The site on the HPt (histidine-containing phosphotransfer) domain-containing protein of Tindallia californiensis poses a mixed chemical problem. Its largely helical surface interleaves nonpolar side chains with acidic, basic and hydroxyl groups, so a binder has to cover hydrophobic patches without leaving polar atoms stripped of water and unpaired. The binder here is a nanobody, and each variant is built on the running best and compared with it. All structures and effects are computed predictions, and none has been confirmed by experiment.

Target sequence: MVMIDIERFMNEAEIDQETARELYGLFLDDLVQQKDSLEKQIRMKDVSEICRTVHSIKGIAGTYYACQLEKKAAFVERVILSRELFPADQCDALLEEIIKTIHDTKMIMER

Starting nanobody: QVQLVESGGGLVQAGGSLRLSCAASGFTISNFFNHWYRQAPGKEREWVAAIYSVSGSTHYADSVKGRFTISRDNAKNTVYLQMNSLKPEDTAVYYCNVLGRVGFGPLYNYWGQGTQVTVSS

Predicted structure:
Amino acid sequence: MVMIDIERFMNEAEIDQETARELYGLFLDDLVQQKDSLEKQIRMKDVSEICRTVHSIKGIAGTYYACQLEKKAAFVERVILSRELFPADQCDALLEEIIKTIHDTKMIMER
Amino acid sequence: QVQLVESGGGLVQAGGSLRLSCAASGFTISNFFNHWYRQAPGKEREWVAAIYSVSGSTHYADSVKGRFTISRDNAKNTVYLQMNSLKPEDTAVYYCNVLGRVGFGPLYNYWGQGTQVTVSS
Repeated sequence: MVMIDIERFMNEAEIDQETARELYGLFLDDLVQQKDSLEKQIRMKDVSEICRTVHSIKGIAGTYYACQLEKKAAFVERVILSRELFPADQCDALLEEIIKTIHDTKMIMER
Repeated sequence: QVQLVESGGGLVQAGGSLRLSCAASGFTISNFFNHWYRQAPGKEREWVAAIYSVSGSTHYADSVKGRFTISRDNAKNTVYLQMNSLKPEDTAVYYCNVLGRVGFGPLYNYWGQGTQVTVSS
């Protein structure tokens, strides 16, 4: 189960639950867009674009306290930067975590 | 000292255009997620557009898609909202907002003072 720490997000941003749900809606929309881009980039094996997208996902996951997603994006970014090779298995694992995070975000927004 | 200063608001006829600016000082705006919100008289504040951090990904409310464009000039530390084909229902105070963290630091959520946009029919 992917854990999103919405209470920490609300406390640190000093916002109420309604405002947080609006912002998680933006987070969800951005994740969907970035997932679609990443899938295309992986099919094309466009390592420089993959790295840029993964770095962006790391940043937004960190801001929204999607901790498992942040960890996996950071790992894929480090592999790309250190190896200069296309990390197919790690990219697939990241896509799976994105899907789980999208699901968990939707569940939080419905409650 | 962190500041966000909006400018570019004013009175415009329906169908016209305006460009809003949000100039940041005391921090680097491209490290953050940038939003525009608006609030019409007697209504709750609503989100309009966003440009996100590293990717530069842009997002728009359905009511403004195709008419508004958010952009960022990192050299000027400024976010813009280009508003075309303006309608009377776009009349509102427009607010710039930044959200984000640098590294493992605290989460920042800062707002500007707002700039008035009035669209006459």

Numbering runs sequentially along each chain and follows no antibody scheme. Residues belong to the nanobody unless identified as the target's.

With Arg101→Pro/Asn109→Gly in CDR3, predicted affinity falls sharply. In the starting design, Arg101 hydrogen-bonds to the backbone of target Gly62 and rests on target Tyr65, while Asn109 lies against target Ala13 and bonds to its backbone. Neither replacement has a side chain able to form such bonds. The variant cannot be placed reliably on the target, so the harm cannot be traced to either position.

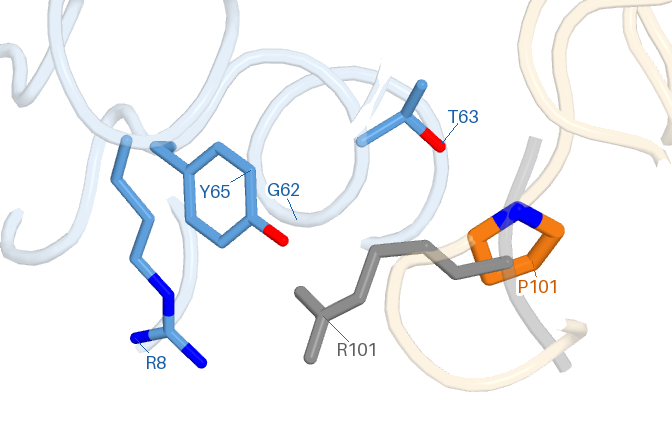
Arg101→Pro, laid onto the earlier pose near target Gly62 and Tyr65, with the old side chain gray, the new one orange and target residues blue. In every panel, a dashed line is a polar contact in that particular model; the text goes by what most predictions agree on, which may be fewer bonds.

The CDR2 variant Val54→Ser/Ser57→Gly is predicted to bind better and becomes the running best. Val54 lies against target His55 and Ser56, whereas Ser54 keeps only the serine contact. Gly57 gives up a marginal approach to target Asp30 and Gln33. A small polar residue may suit these polar surroundings better than valine does, although no new contact accounts for the gain.

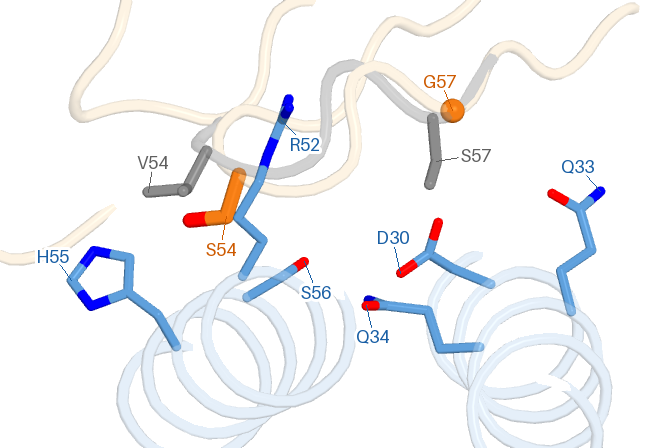
Val54→Ser/Ser57→Gly beside target Asp30, Gln33, His55 and Ser56.

Phe33→Leu/Tyr52→Glu is predicted to bind far worse. Phe33 in CDR1 covers target Ile60, Thr63 and Tyr64, of which leucine reaches only the tyrosine. Glu52 in CDR2 loses the packing against target Ile60 and the hydrogen bond to target Tyr64, and it brings a negative charge close to target Asp30. Thinner packing and charge repulsion probably both contribute.

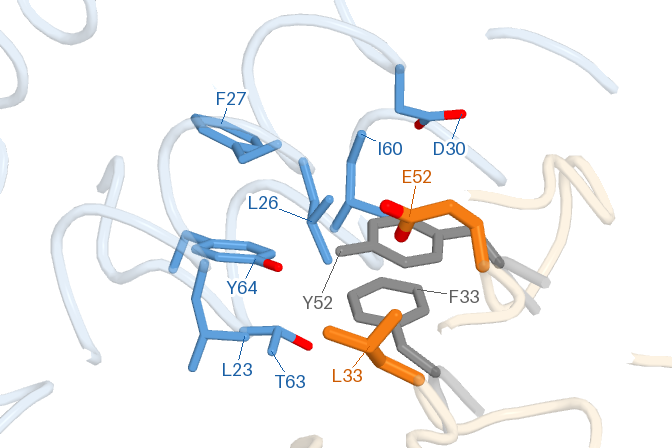
Phe33→Leu/Tyr52→Glu among target Asp30, Ile60, Thr63 and Tyr64.

Ser54→Gly/Ser55→Thr leaves predicted affinity about unchanged and is not carried forward. Both new residues merely graze target Ser56, and position 55 loses its backbone hydrogen bond to that residue. The backbone of Ser53 takes up a bond to the same partner, which suggests that the loop can compensate for small changes here.

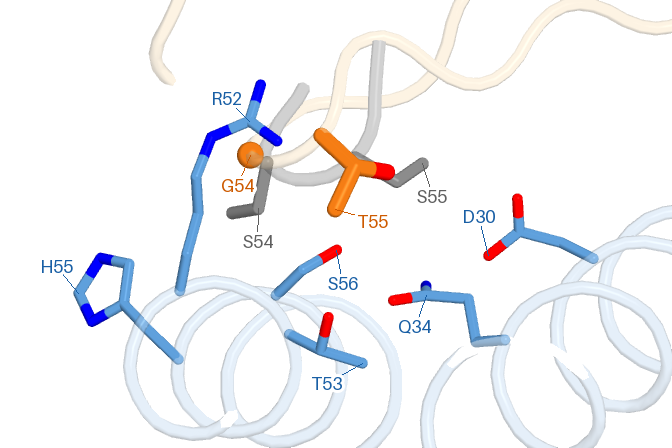
Ser54→Gly/Ser55→Thr near target Gln34, Arg52, Thr53 and Ser56.

Predicted affinity falls with Ala50→Leu/Arg101→Val. The added bulk of Leu50 in CDR2 earns only glancing contact with target Leu26 and Tyr64. Val101 still touches target Gly62, but lacks the arginine's hydrogen bond there and its contact with target Tyr65. Any relief from removing a positive charge near target Arg8 appears to be outweighed by these losses and by lost hydrogen bonds in CDR2.

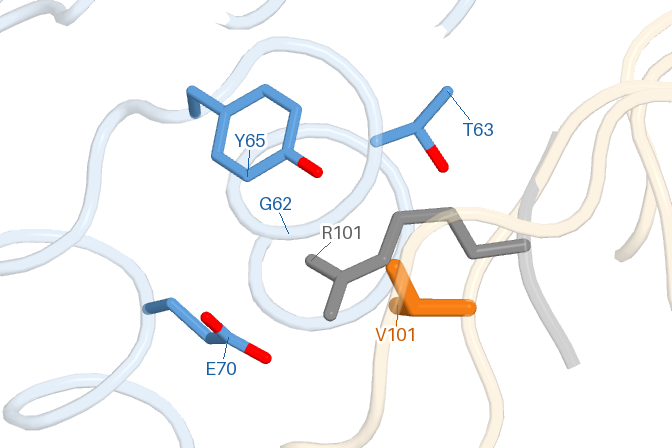
Arg101→Val with target Gly62, Thr63, Tyr65 and Glu70.

For Tyr52→Leu/Leu99→Val, the fall in predicted affinity is large. In the running best, Tyr52 meets target Asp30, Ile60 and Tyr64, and Leu99 in CDR3 sits among target Phe9, Leu23, Thr63 and Tyr64. Shortening both side chains may leave this largely nonpolar area underfilled, but the variant has no dependable modelled arrangement in which to check that idea.

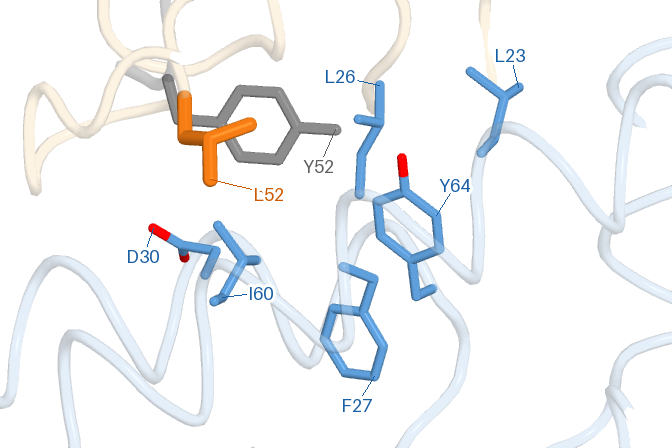
Tyr52→Leu with target Leu26, Asp30, Ile60 and Tyr64.

Ser53→Pro/Gly57→Ser/Gly100→Asn is predicted to bind better, and all three substitutions are carried forward. The contacts do not explain why. Positions 53 and 57 make no lasting contact, and position 100 only brushes target Thr63 before and after. Framework residues Tyr37 and Trp47 gain packing against target Thr19 and Leu23, respectively, while CDR2 loses hydrogen bonds. Adding proline and replacing glycines could stiffen the loops, though this is conjecture.

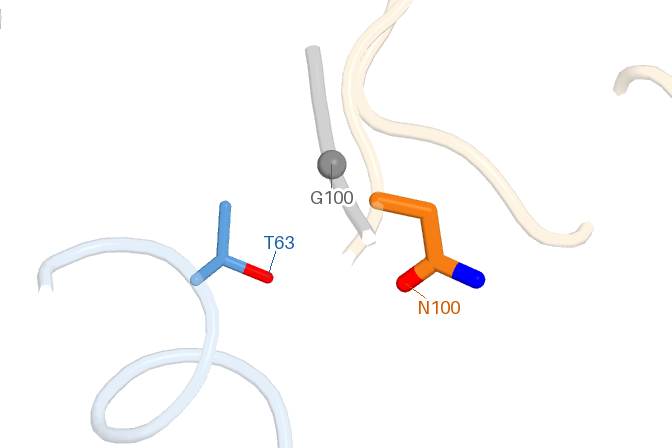
Gly100→Asn next to target Thr63.

With Tyr52→Ile/Phe104→Tyr, predicted affinity falls steeply. Tyr52 had rested on target Asp30, and Phe104 in CDR3 on target Lys71, but their replacements only skim those partners. Asn109 also loses a hydrogen bond to target Glu14. Isoleucine may lack the reach of the aromatic ring, and the added hydroxyl at 104 may disturb its fit, but the effects cannot be separated.

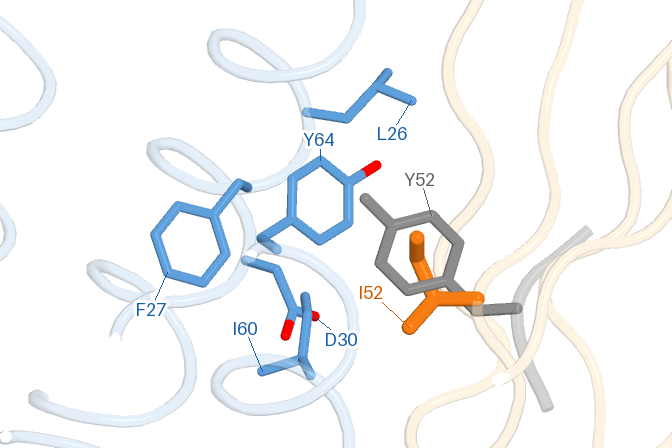
Tyr52→Ile near target Leu26, Asp30 and Ile60.

The variant Tyr52→Arg/Arg101→Tyr is predicted to bind much worse. In the running best, Arg101 forms a salt bridge with target Glu70 in addition to its contacts with target Gly62 and Tyr65. Tyrosine cannot supply that charge, and arginine at 52 evidently does not compensate, despite the nearby target Asp30. The variant's placement is too uncertain to describe any new contacts.

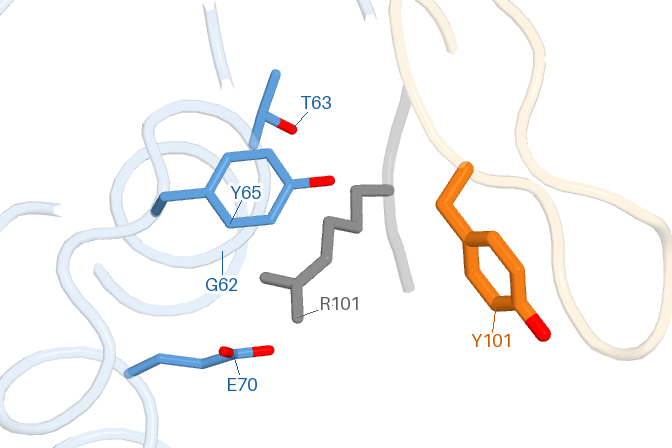
Arg101→Tyr, laid onto the earlier pose near target Gly62, Tyr65 and Glu70.

Predicted affinity rises with Ile29→Asp/Gly103→Asp, which becomes the running best. Where Gly103 scarcely reached target Glu70, Asp103 forms a salt bridge with target Lys58. The nanobody's Asp29 in CDR1 only grazes target His55, although nearby Asn31 now settles against target Gly59. The new charge pair is the most plausible source of the gain, but neither substitution is tested alone.

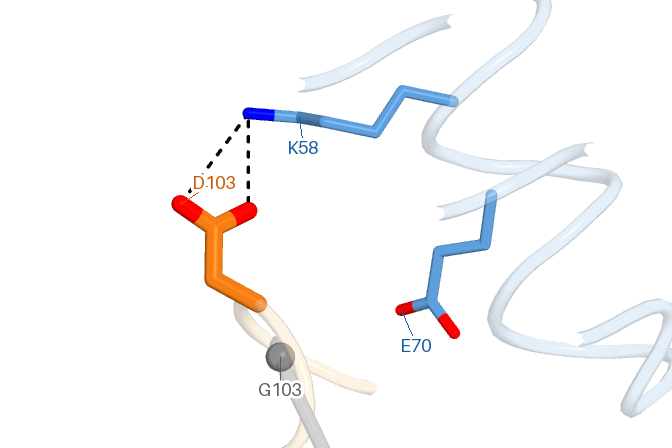
Gly103→Asp with target Lys58 and Glu70.

Phe33→Asn/Pro53→Ala/Asp103→Gly brings a large fall in predicted affinity. The small, polar Asn33 loses the ring's packing against target Leu26 and Ile60 and hardly reaches target Thr63 and Tyr64. Gly103 removes the salt bridge to target Lys58, while position 53 stays out of contact. The combined loss of nonpolar cover and charge pairing is the likely cause.

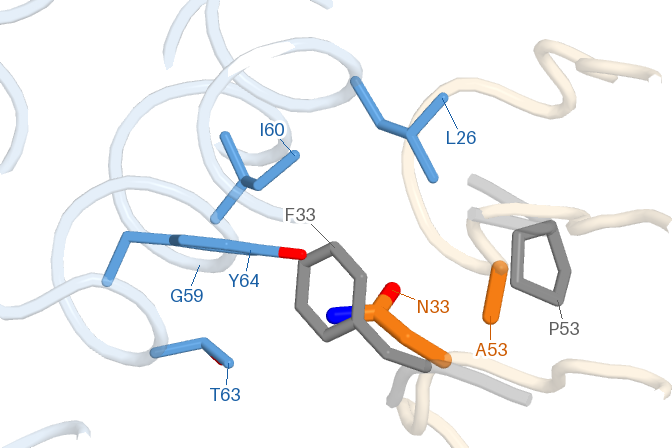
Phe33→Asn/Pro53→Ala with target Leu26, Ile60, Thr63 and Tyr64.

A nanobody carrying Ser55→Tyr/Leu99→Tyr is predicted to bind far worse. Ser55 hydrogen-bonds to target Asp30 and lies against target Gln34, whereas Tyr55 makes only faint contact with target Gln34, Ser37 and Gln41. Tyr99 keeps the leucine's contact with target Ala13 but loses target Phe9. Both larger side chains engage less of the surface, which suggests that the rings fit these positions poorly.

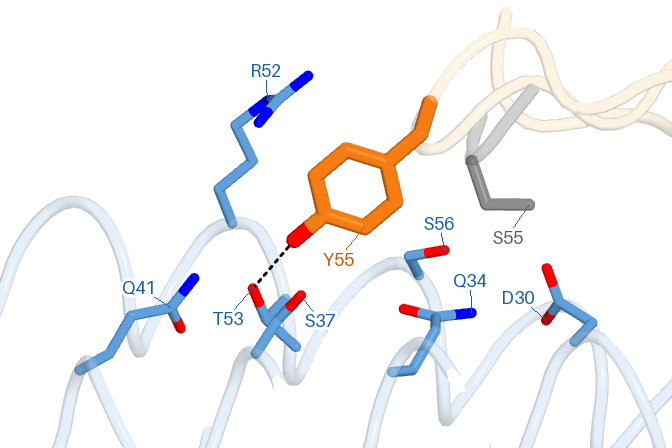
Ser55→Tyr beside target Asp30, Gln34, Ser37 and Gln41.

After Asn31→Leu/Leu99→Gly, predicted affinity falls sharply. Leu31 loses the asparagine's hydrogen bond to target His55 and its contact with target Gly59, and Gly99 has no side chain to offer target Phe9 and Ala13. The nanobody shifts on the target, and framework residues Tyr37 and Arg45 pick up contacts. One or both of the original side chains may therefore help to hold its orientation.

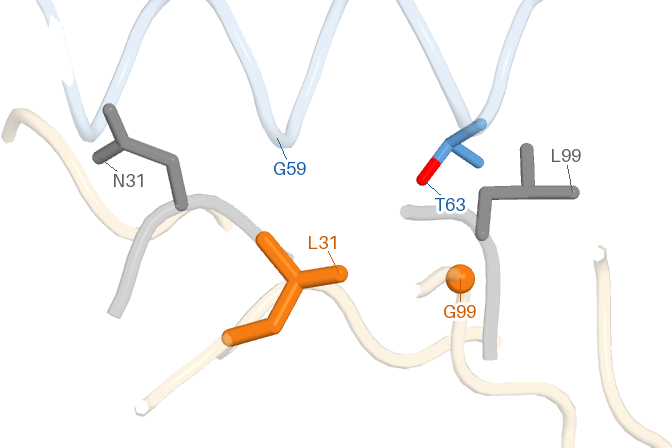
Asn31→Leu/Leu99→Gly near target Gly59 and Thr63, with the old binder laid onto the new pose.

Phe33→Gln/Tyr52→Ser/Phe104→His is predicted to bind much worse. The new glutamine hydrogen-bonds to target Tyr64 and the new serine to target Asp30, but neither covers target Ile60 as the aromatic residues did. His104 also gives up the phenylalanine's packing across target Glu70, Lys71 and Ala74. New polar bonds, which must compete with water, seem a poor exchange for this buried surface.

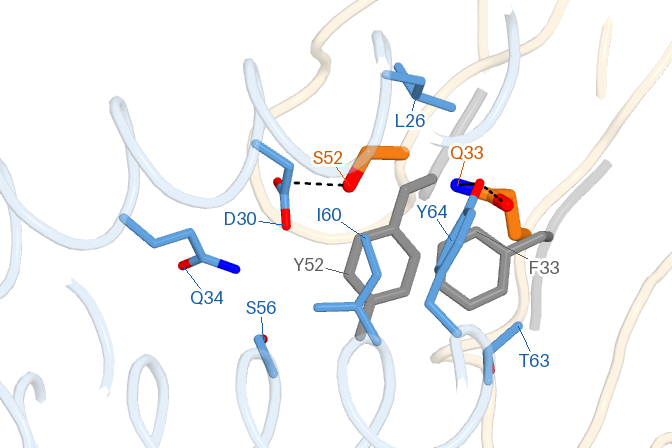
Phe33→Gln/Tyr52→Ser among target Leu26, Asp30, Ile60 and Tyr64.

With Phe33→Met/Tyr52→Leu/Ser57→Asn, predicted affinity falls by a wide margin. Of the phenylalanine's partners, Met33 retains only target Tyr64. Leu52 still meets target Asp30 and Ile60 but cannot make the tyrosine's hydrogen bonds to the backbone of target Ser56 and Ile60. Position 57 switches its hydrogen bond from target Asp30 to target Gln33. Hydrophobic character alone appears insufficient at 33 and 52.

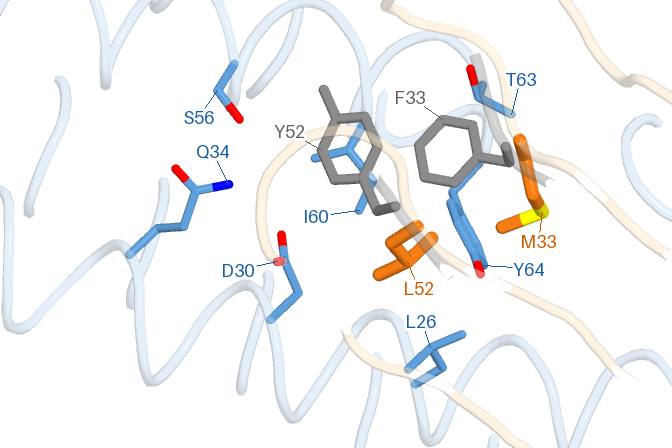
Phe33→Met/Tyr52→Leu with target Asp30, Ser56, Ile60 and Tyr64.

The CDR2 variant Ala50→Leu/Ser54→Val is predicted to bind worse. Leu50, like the alanine it replaces, makes only marginal contact. Val54 lies against target His55 and Ser56 but forfeits the hydrogen bond that Ser54 now makes to the latter, and Tyr52 loses its bond to the same residue's backbone. This agrees with a preference for a small residue at 54, although Leu50 may share the cost.

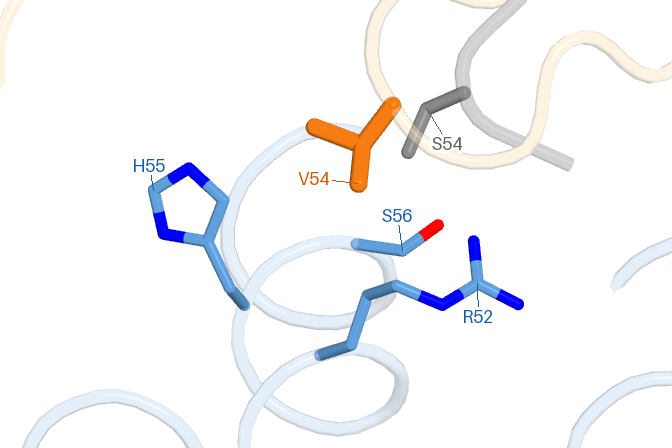
Ser54→Val beside target Arg52, His55 and Ser56.

Predicted affinity falls steeply for Asp103→Gly/Pro106→Gly/Asn109→Ser in CDR3. The salt bridge to target Lys58 disappears. Ser109 preserves the asparagine's interactions with target Ala13 but loses its hydrogen bond to target Glu14. Pro106 had no lasting contact and Gly106 makes only faint ones, so any cost at that position may come from a more flexible loop.

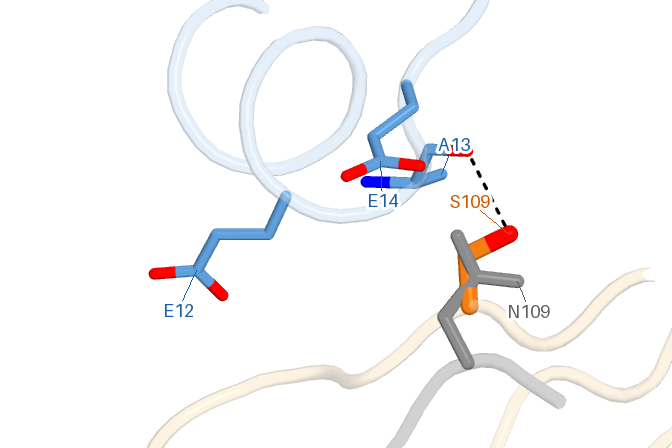
Asn109→Ser next to target Glu12, Ala13 and Glu14.

Phe33→Ile/Ser57→Val is predicted to bind better and becomes the running best. Ile33 loses contact with target Leu26 but still covers target Ile60, Thr63 and Tyr64, as no earlier replacement at this position did. Val57 trades the serine's hydrogen bond for broader packing across target Leu26, Asp29, Asp30 and Gln33. One reading is that valine adds buried surface while isoleucine preserves the essential fit.

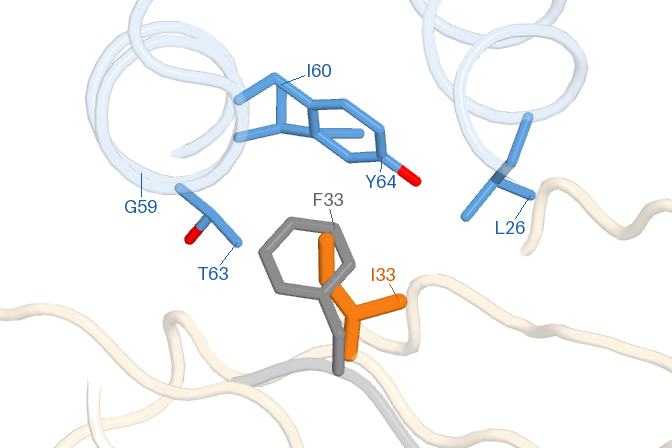
Phe33→Ile among target Leu26, Ile60, Thr63 and Tyr64.

With Ile33→Leu/Tyr52→Met, predicted affinity falls. Leucine is the same size as isoleucine yet keeps only target Tyr64, which suggests that side-chain shape matters here. Met52 spreads over target Leu26, Phe27, Asp30, Ile60 and Tyr64 but lacks the tyrosine's hydrogen bonds to the target backbone. Its wider packing apparently does not offset the combined losses.

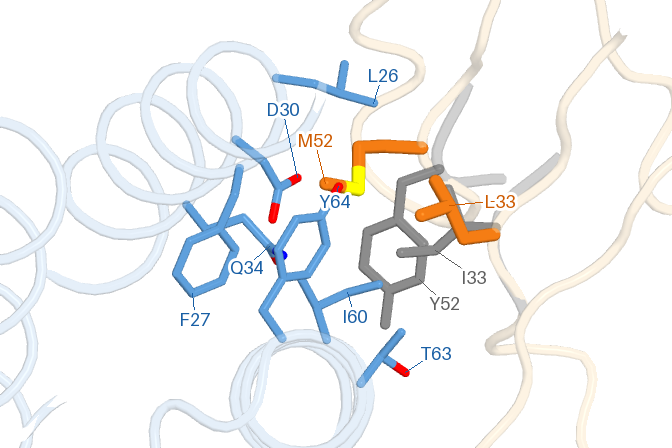
Ile33→Leu/Tyr52→Met with target Phe27, Asp30, Ile60, Thr63 and Tyr64.

The best design overall is the one produced by Phe33→Ile/Ser57→Val. It differs from the start by Ile29→Asp/Phe33→Ile/Ser53→Pro/Val54→Ser/Ser57→Val/Gly100→Asn/Gly103→Asp. It is predicted to bind far better than the starting nanobody, and its interface is modelled with confidence.

Final sequence: QVQLVESGGGLVQAGGSLRLSCAASGFTDSNFINHWYRQAPGKEREWVAAIYPSSGVTHYADSVKGRFTISRDNAKNTVYLQMNSLKPEDTAVYYCNVLNRVDFGPLYNYWGQGTQVTVSS

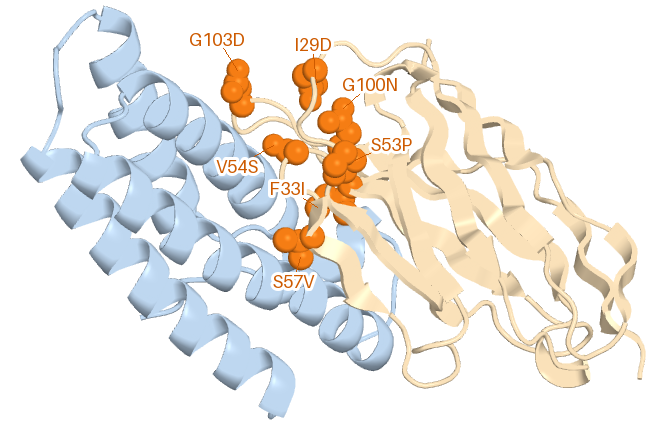
The whole final complex, with the target pale blue, the binder pale orange and side chains that differ from the start shown as orange spheres.

The predictions favor a closely fitted nonpolar center bordered by specific polar interactions. Because every variant combines substitutions, the preferences of single positions remain inferences. Position 33 does best with isoleucine or phenylalanine, which span target Ile60, Thr63 and Tyr64. Position 52 favors tyrosine, which combines packing against target Asp30 and Ile60 with hydrogen bonding, and every variant that replaces it is predicted to bind worse. Leucine at 99 against target Phe9 and Ala13, phenylalanine at 104 across target Glu70, Lys71 and Ala74, and valine at 57 along the helix bearing target Leu26 extend the packing.

Around this center, the predictions favor complementary charges in CDR3, with Arg101 facing target Glu70 and Asp103 facing target Lys58. They also favor small residues at 54 and 55, Asn31 against target Gly59, and Asn109 bonded to the backbone of target Ala13. The changes to avoid, judged by predicted affinity, are an acid at 52 beside target Asp30, polar residues or poorly fitting leucine and methionine at 33, a smaller or larger residue at 99, added bulk at 50 or 54, a ring at 55, and removal of the CDR3 salt bridges.